# Substitutions in a nanobody designed against a HigA family antidote

## Sequences and binding site

The target was an addiction module HigA family antidote from the Telluria group, with the sequence: MDESLEEIHPGEILFEEFMRPLAMSAQQLGDSLGLPAPTIEAFIQGQASVSEDLAQSLGAYFETSPAFWLNLQAEYDRRVAASNTAARA

The starting binder was a nanobody (VHH) of 125 residues: DVQLVESGGGSVQAGGSLRLSCAASGKTSNIKFMGWFRQAPGKEREGVAAGILSNGATYYADSVKGRFTVSLDNAENTVYLQMNSLKPEDTALYYCAAYGYDKDATDPRDLLTYWGQGTQVTVSS

Here is the predicted structure of the unmutated complex.
């Protein structure tokens, strides 16, 4: 159950690698993206997956590609699936 | 392949001012943000102020709003931190940071943070 330490949610990347270095709040990012702050909060807390719309918005704002965010989600999902297999369902 | 050169640290009395500067050199074309972090002994490193080079947006930690001003010189790839009304709790090692990546990056390993060596700011009461 506590094997998620190896599975880094894309929201953690957004928070730790982008928002924290910029001293940026979820409200400020939401305002910049035209998204509700609760949407940003849910994502950075690991409660929502990267949608295509979110990937496009983040990519445009931070000058990554949208694929950057979609690939982080795919990798997270793959690691979670692998971790569940190792832990024996 | 990016070097950050910091200057401006030192000792001042409470209420004083200091101005830090940090110049980036090398392969700077991929740098997207520049800013300042600080770490006091026994504390976690915290973001202080930063700016996005492409649009000039700036962000500040609540503890420094109204006292510190970050400014960016895109032509010189330089970030400044004007620190006014300094308090003893501002005492810390201040790091310049630059955050770089190719716009087509698809892997978090391609996100690079570059750090200066740090400059000490000491505020005595």
């Amino acid at each position: 159950m506590d094997e998620s330490l190896e599975e880094i949610h894309p929201g953690e990347i957004l928070f730790e690698e982008f928002m924290r270095p910029l001293a940026m709040s979820a409200q400020q990012l939401g305002d910049s993206l035209g998204l509700p702050a609760p949407t940003i909060e849910a994502f950075i807390q690991g409660q929502a997956s990267v949608s295509e719309d979110l990937a496009q918005s983040l990519g445009a704002y931070f000058e990554t590609s949208p694929a950057f965010w979609l690939n982080l989600q795919a990798e997270y999902d793959r690691r979670v699936a692998a971790s569940n297999t190792a832990a024996r369902a | 392949d990016v070097q950050l050169v910091e200057s401006g640290g030192g000792s001042v009395q409470a209420g004083g001012s200091l101005r830090l500067s940090c110049a980036a050199s090398g392969k700077t074309s991929n740098i997207k943000f520049m800013g300042w972090f600080r770490q006091a002994p026994g504390k976690e490193r915290e973001g202080v102020a930063a700016g996005i080079l492409s649009n000039g947006a700036t962000y500040y930690a609540d503890s420094v709003k109204g006292r510190f001003t970050v400014s960016l010189d895109n032509a010189e790839n330089t970030v400044y931190l004007q620190m006014n009304s300094l308090k003893p709790e501002d005492t810390a090692l201040y790091y310049c940071a630059a955050y770089g990546y190719d716009k087509d990056a698809t892997d978090p390993r391609d996100l690079l943070t570059y750090w200066g060596q740090g400059t000490q700011v000491t505020v005595s009461s």

Residues were numbered sequentially along each chain, without an antibody numbering scheme. All structures were predicted, and every statement about binding was inferred from them, with nothing measured.

The site on the target combined nonpolar and aromatic helical residues, including F18, P21, L22, Y61, F62 and F68, with a polar loop formed by E63, T64 and S65. All three binding loops of the starting nanobody reached it. CDR1 lay against target F18, L22, F62 and E63, while CDR2 faced the region around target L22, Q28 and Y61. CDR3 extended from target E17 across the polar loop to target L72, and the nanobody's framework residue F37 rested on target P21. Each design made one substitution in the working design, meaning the best sequence found up to that point.

## CDR3 and the surface around target F18 and L22

Design 1 introduced Y101→R in CDR3, and the predicted effect was strongly negative. The tyrosine had rested against target F18, F62 and T64 and formed a hydrogen bond to the backbone of target F62. With arginine, the nanobody could not be placed reliably, so its new contacts were unknown. A flexible, charged side chain was probably a poor replacement for a ring lying among phenylalanines. The starting sequence remained the working design.

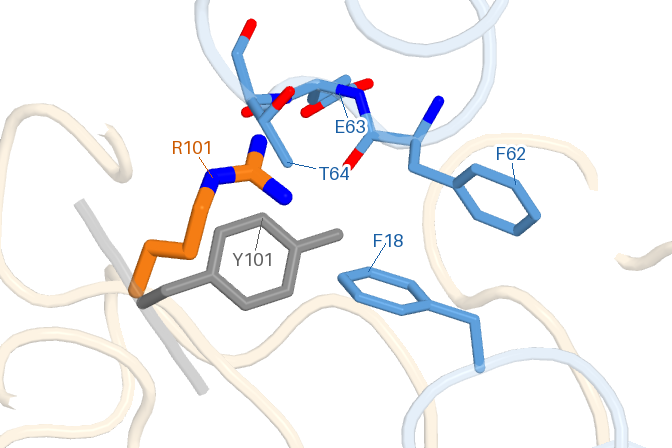
Y101→R is overlaid on the earlier design's pose, with the old side chain in gray, the new one in orange, and target F18, F62, E63 and T64 in blue. Throughout, dashed lines are the polar contacts of just the one model drawn; a bond that most other predictions lack is treated as absent in the text.

In design 2, Y99→L in CDR3 left the modelled interaction about the same. Y99 had contacted target E17 and F18 and hydrogen bonded to both the side chain and backbone of that glutamate. Leucine retained only the contact with target F18. Elsewhere, binder I52 and Y59 lost their packing against target L22, as did binder Y101 against target F62. The contacts did not explain why these losses cost so little, and the substitution was not kept.

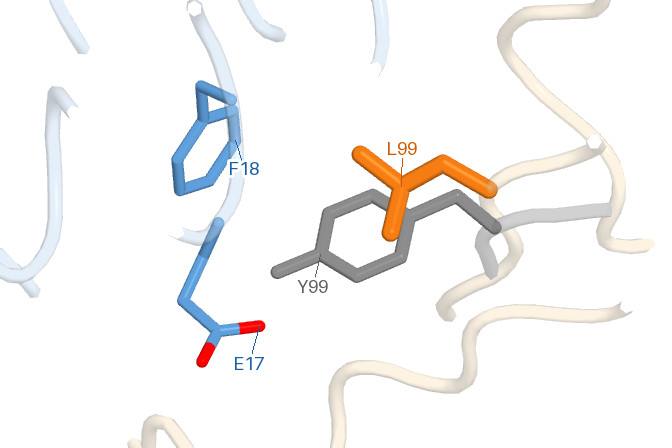
Y99→L is shown beside target E17 and F18.

The CDR3 substitution A105→E, in design 3, weakened the modelled interaction. Alanine had made a hydrogen bond from its backbone to target S65, and the variant gave no dependable arrangement for comparison. Because glutamate offers the same backbone groups, its added charge or length was the likelier cause. Alanine was retained.

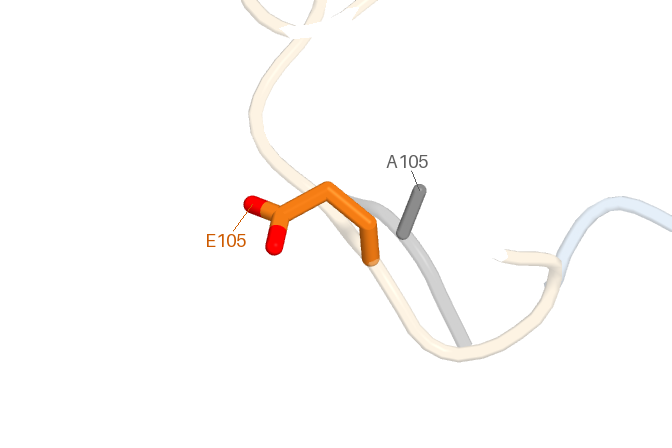
A105→E is shown with no target residue near enough to be drawn.

Design 4 carried F33→N in CDR1 and had a negative predicted effect. The phenylalanine had bridged target F18, L22 and F62, a wholly nonpolar group. The variant's position on the target was uncertain, but a small, polar amide would be expected to cover these side chains poorly. The working design kept F33.

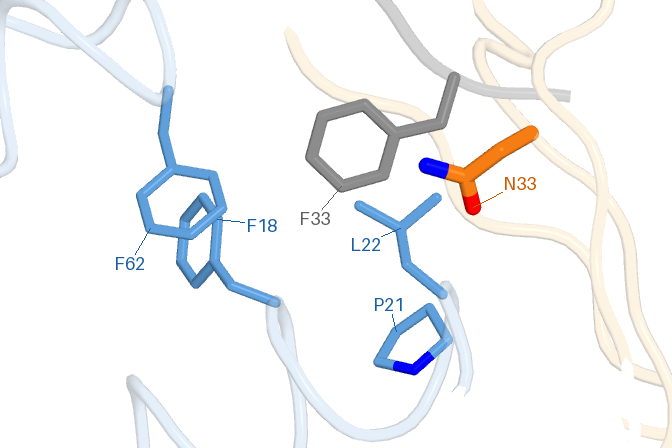
F33→N is shown with target F18, P21, L22 and F62.

With A50→I in CDR2, the modelled interaction of design 5 became much weaker. Alanine had sat directly against target L22, and no reliable complex emerged with isoleucine. Both side chains are nonpolar, which pointed to size as the problem: there was probably too little room for a larger, branched residue. The substitution was dropped.

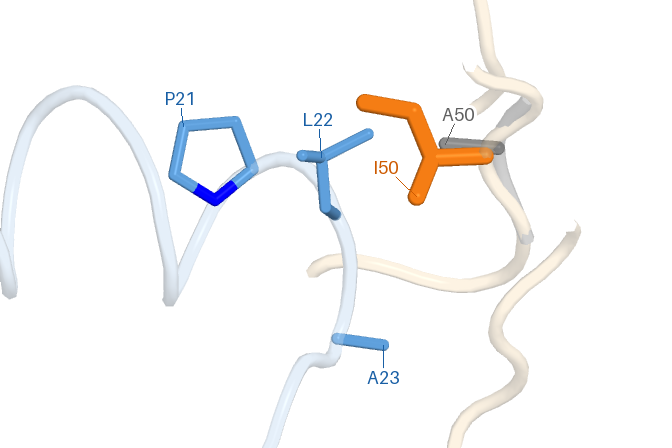
A50→I is overlaid on the earlier design's pose, next to target P21, L22 and A23.

Design 6 placed Y101→V in CDR3, and the predicted effect was negative. The variant could not be positioned with confidence. Valine is hydrophobic, but it lacks both the ring that had spanned target F18, F62 and T64 and a hydroxyl for hydrogen bonding. Together with the arginine result, this suggested that neither length nor nonpolar character alone could replace the tyrosine, which was retained.

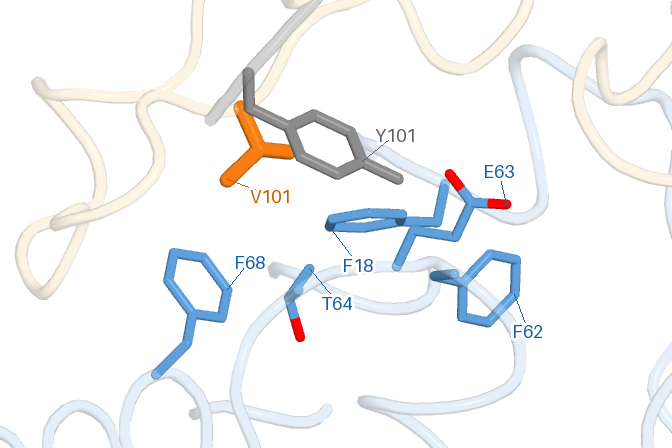
Y101→V is shown among target F18, F62, E63, T64 and F68.

In design 7, G100→A in CDR3 strengthened the modelled interaction. Neither residue touched the target consistently. Elsewhere, binder P108 gained a contact with target I13, while the salt bridge from binder K32 to target E63 and the packing of binder Y101 against target F62 were lost. These shifts offered no clear explanation. Alanine allows fewer backbone conformations than glycine and may have steadied the loop. This sequence became the working design.

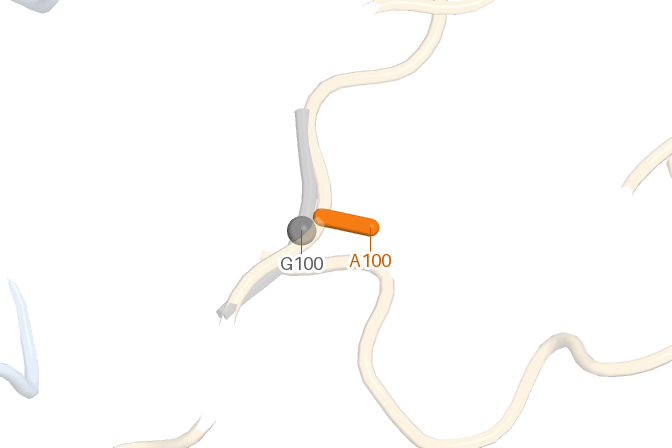
G100→A is shown without target residues, none being close enough to draw.

## CDR2 and the flanking positions of CDR3

Design 8 introduced Y59→S in CDR2, with a negative predicted effect. The tyrosine had lain against target M24 and Q28 and hydrogen bonded to target Y61. Serine kept only the contact with target M24 and found a hydrogen bond to the backbone of target L22. Binder K32 also regained its salt bridge to target E63, and binder I52 reached target F62. These gains apparently did not make up for the reach of the tyrosine, and Y59 stayed.

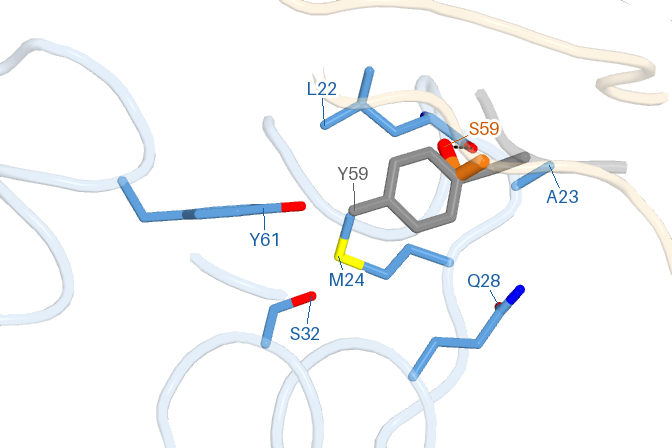
Y59→S is shown with target L22, A23, M24, Q28, S32 and Y61.

The CDR2 substitution N55→L made the modelled interaction of design 9 far weaker. Asparagine had only grazed target Y61, yet the leucine variant had no trustworthy placement. So slight a contact did not account for the loss. Asparagine often supports tight turns, and its replacement may have disturbed the shape of CDR2. The working design was unchanged.

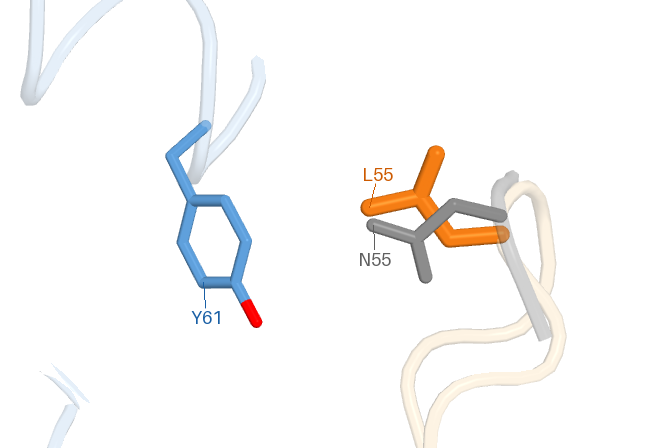
N55→L is shown beside target Y61.

Design 10 carried T113→D near the end of CDR3, and the predicted effect was positive. Neither threonine nor aspartate held a persistent contact with the target, so direct interactions did not explain the gain. An influence on loop conformation or overall charge was possible. D113 joined A100 in the working design.

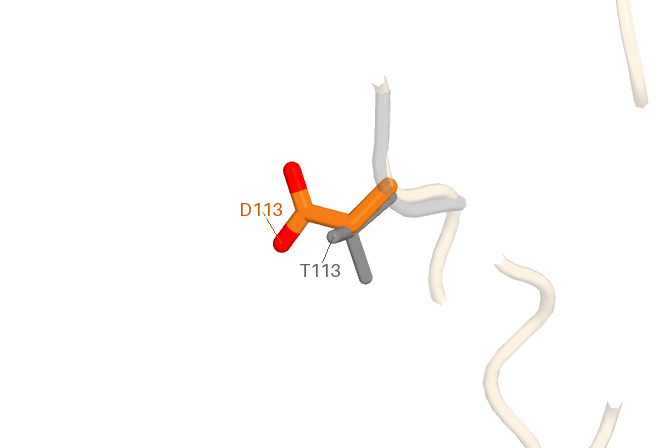
T113→D is shown with no target residue in drawing range.

For T106→V in CDR3, design 11, the predicted effect was neutral. Both residues made only glancing contact with target S65, A67, F68 and N71. Valine resembles threonine in shape but has a methyl in place of the hydroxyl, so the hydroxyl appeared to contribute little. Threonine was retained.

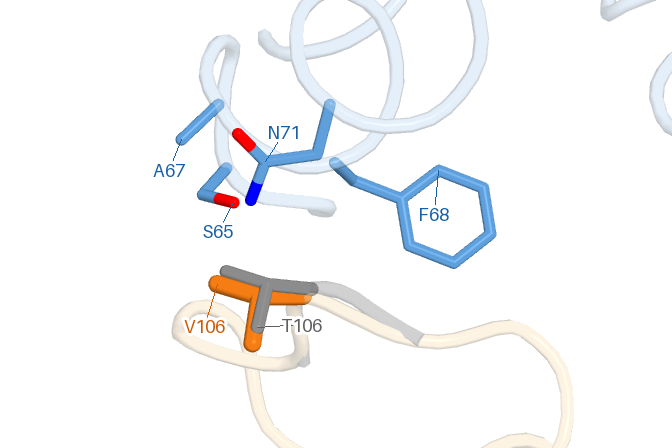
T106→V is shown near target S65, A67, F68 and N71.

Design 12 repeated Y99→L, now in a CDR3 containing A100 and D113, and the modelled interaction weakened. In this background the tyrosine lay against target P21, whereas leucine contacted target F18. Binder K32 gained a salt bridge to target E63 and binder F33 gained contact with target F62, but binder S54 lost its hydrogen bond to target E63. Binder D113 also came close to target E17, bringing negative charges together. That repulsion or the lost contacts may have explained why a previously neutral substitution now carried a cost. It was not adopted.

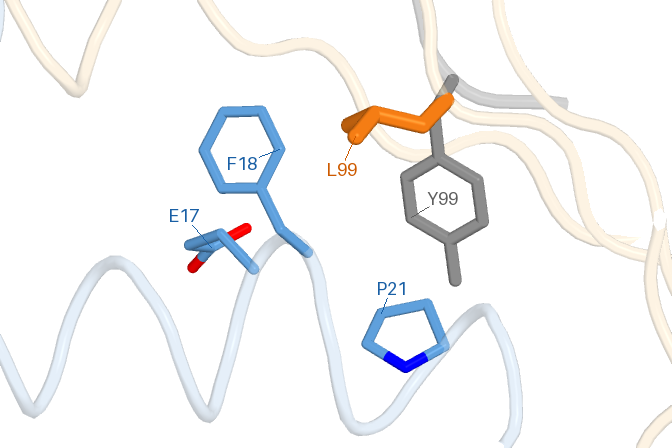
Y99→L is shown with target E17, F18 and P21.

In design 13, A57→S in CDR2 made no appreciable difference to predicted binding. Alanine and serine each just brushed target Y61, and the added hydroxyl apparently found no partner on the target. The working design kept alanine.

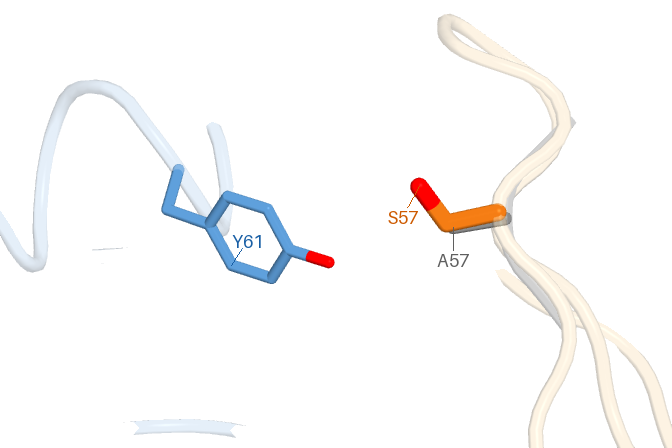
A57→S is shown next to target Y61.

## The contacts with target Y61 and E63

Design 14 placed Y59→Q in CDR2, and the modelled interaction became much weaker. Glutamine preserved the tyrosine's contacts with target L22 and M24, but lost the contact with target Q28 and the hydrogen bond to target Y61. In CDR3, T106 gained contact with target N71, while A105 lost its backbone hydrogen bond to target S65. A long polar side chain seemed unable to stand in for a hydroxyl held out on a rigid ring, and it was discarded.

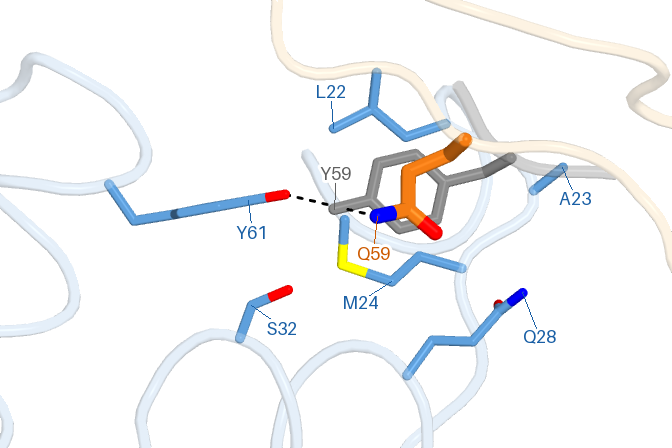
Y59→Q is shown among target L22, A23, M24, Q28, S32 and Y61.

The CDR1 substitution K32→R left the modelled interaction of design 15 essentially unchanged. Lysine had rested against target E63, and arginine kept that contact while adding a salt bridge. Ion pairs near a protein surface compete with water and often yield little, which may have been the case here. Lysine was retained.

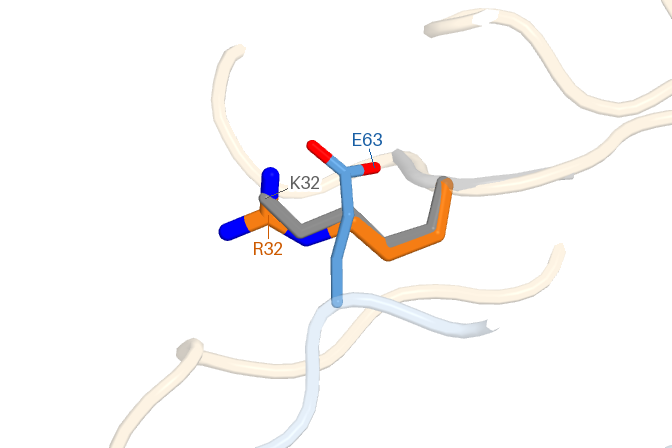
K32→R is shown beside target E63.

Design 16 introduced Y59→T in CDR2, with a strongly negative predicted effect. Threonine still met target L22 and M24 but no longer engaged target Q28 or Y61. New contacts with target E63, a salt bridge from binder K32 and packing from binder S54, did not compensate. Serine, glutamine and threonine had all given up the interactions with target Q28 and Y61, which supported the inference that these made the tyrosine valuable. Y59 remained in place.

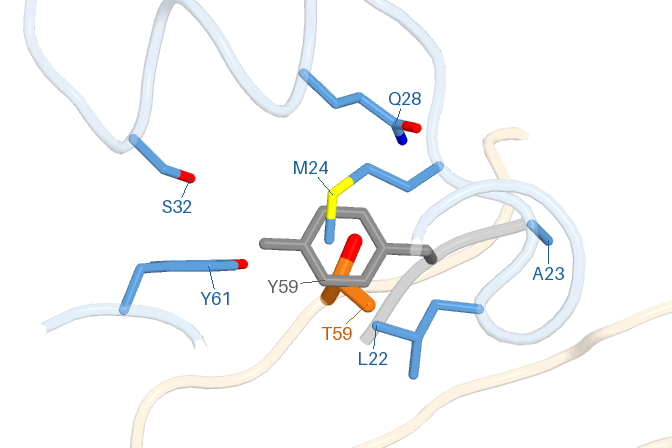
Y59→T is shown with target L22, A23, M24, Q28, S32 and Y61.

## CDR3 along target E63 to F68

In design 17, D107→I in CDR3 had a neutral predicted effect. Both side chains only skimmed target F68. Binder K103 gained a hydrogen bond to the backbone of target T64, and binder A105 lost its backbone bond to target S65. Position 107 was probably too peripheral for a hydrophobic side chain to bury useful surface, and the substitution was not carried forward.

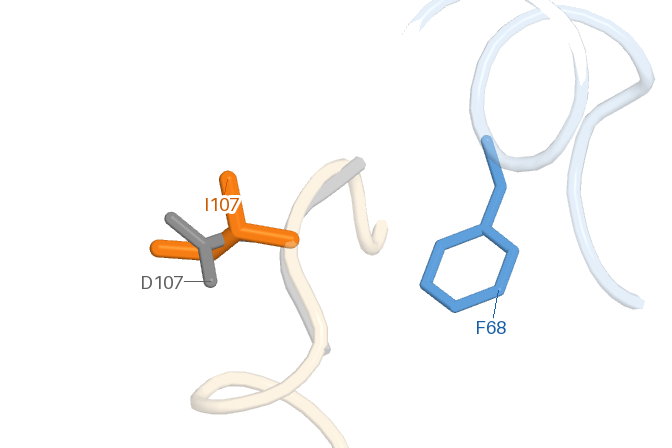
D107→I is shown near target F68.

Design 18 carried A105→V in CDR3, and the modelled interaction grew stronger. Valine kept the backbone hydrogen bond to target S65, added a backbone-to-backbone bond with the same residue, and settled against target T64 and F68. Nearby, binder D104 gained a backbone pairing with target E63, while binder K103 lost its pairing with target S65 and binder Y101 lost contact with target T64. A compact nonpolar side chain probably suited the surface beside the target's phenylalanine, which would also fit the negative result for glutamate. V105 entered the working design.

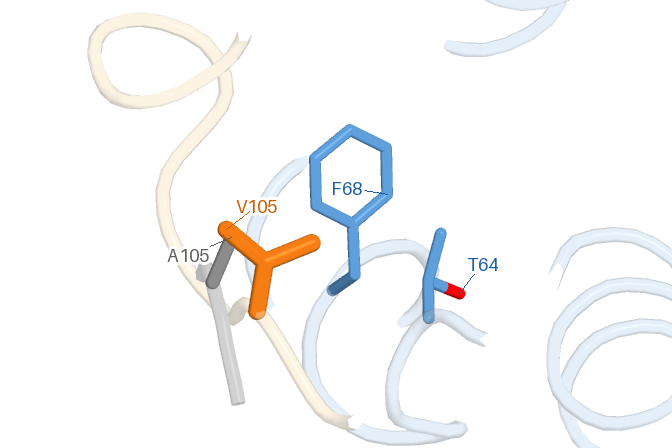
A105→V is shown with target T64 and F68.

For K103→P in CDR3, design 19, the predicted effect was strongly negative. Lysine had made only marginal contact with target E63, and the proline variant could not be reliably located on the target. Proline restricts the backbone and removes its amide hydrogen, so it may have distorted the segment through which binder D104 and V105 paired with the target loop. K103 was kept.

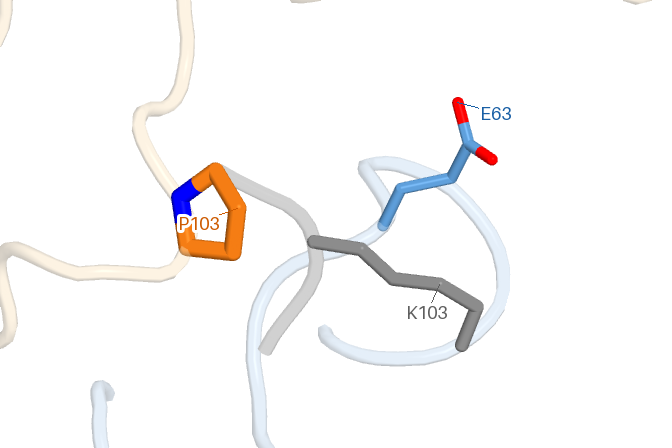
K103→P is overlaid on the earlier design's pose, beside target E63.

## The interface as a whole

The best design overall was design 18, which combined G100→A, A105→V and T113→D: DVQLVESGGGSVQAGGSLRLSCAASGKTSNIKFMGWFRQAPGKEREGVAAGILSNGATYYADSVKGRFTVSLDNAENTVYLQMNSLKPEDTALYYCAAYAYDKDVTDPRDLLDYWGQGTQVTVSS

Its predicted binding was much stronger than that of the starting nanobody, although the interface was modelled with only moderate confidence.

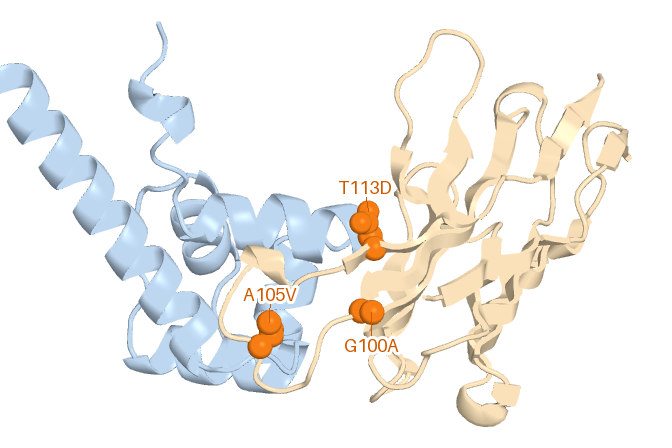
The whole final complex is shown with the target in pale blue, the binder in pale orange, and the side chains that differ from the start as orange spheres.

The predictions favored a binder that covered the target's nonpolar helical surface with aromatic side chains. In the final model, binder F33 lay on target F18 and L22, and binder Y101 contacted target F18 while bonding to the backbone of target F62. Binder Y59 spanned target L22, M24 and Q28 and bonded to target Y61. Every replacement tried at these positions weakened the modelled interaction. Binder Y99, against target P21, was preferred to leucine once A100 and D113 were present. Binder F37, I52, P108 and L111 completed the nonpolar face but were not varied.

Side-chain size had to match the location. The predictions favored alanine over isoleucine at binder position 50, facing target L22, but valine over alanine at position 105, facing target T64 and F68. They also favored a CDR3 able to pair its backbone with the target's E63 to S65 loop, along with A100 and D113, whose benefits appeared to be indirect.

The changes to avoid, by these predictions, were removing the central aromatic rings, adding bulk at binder position 50, placing arginine at 101 or glutamate at 105, and introducing leucine at 55 or proline at 103, where slight contact with the target did not mean freedom to substitute. Little was predicted to come from a salt bridge to target E63 or from the substitutions tried at binder positions 57, 106 and 107.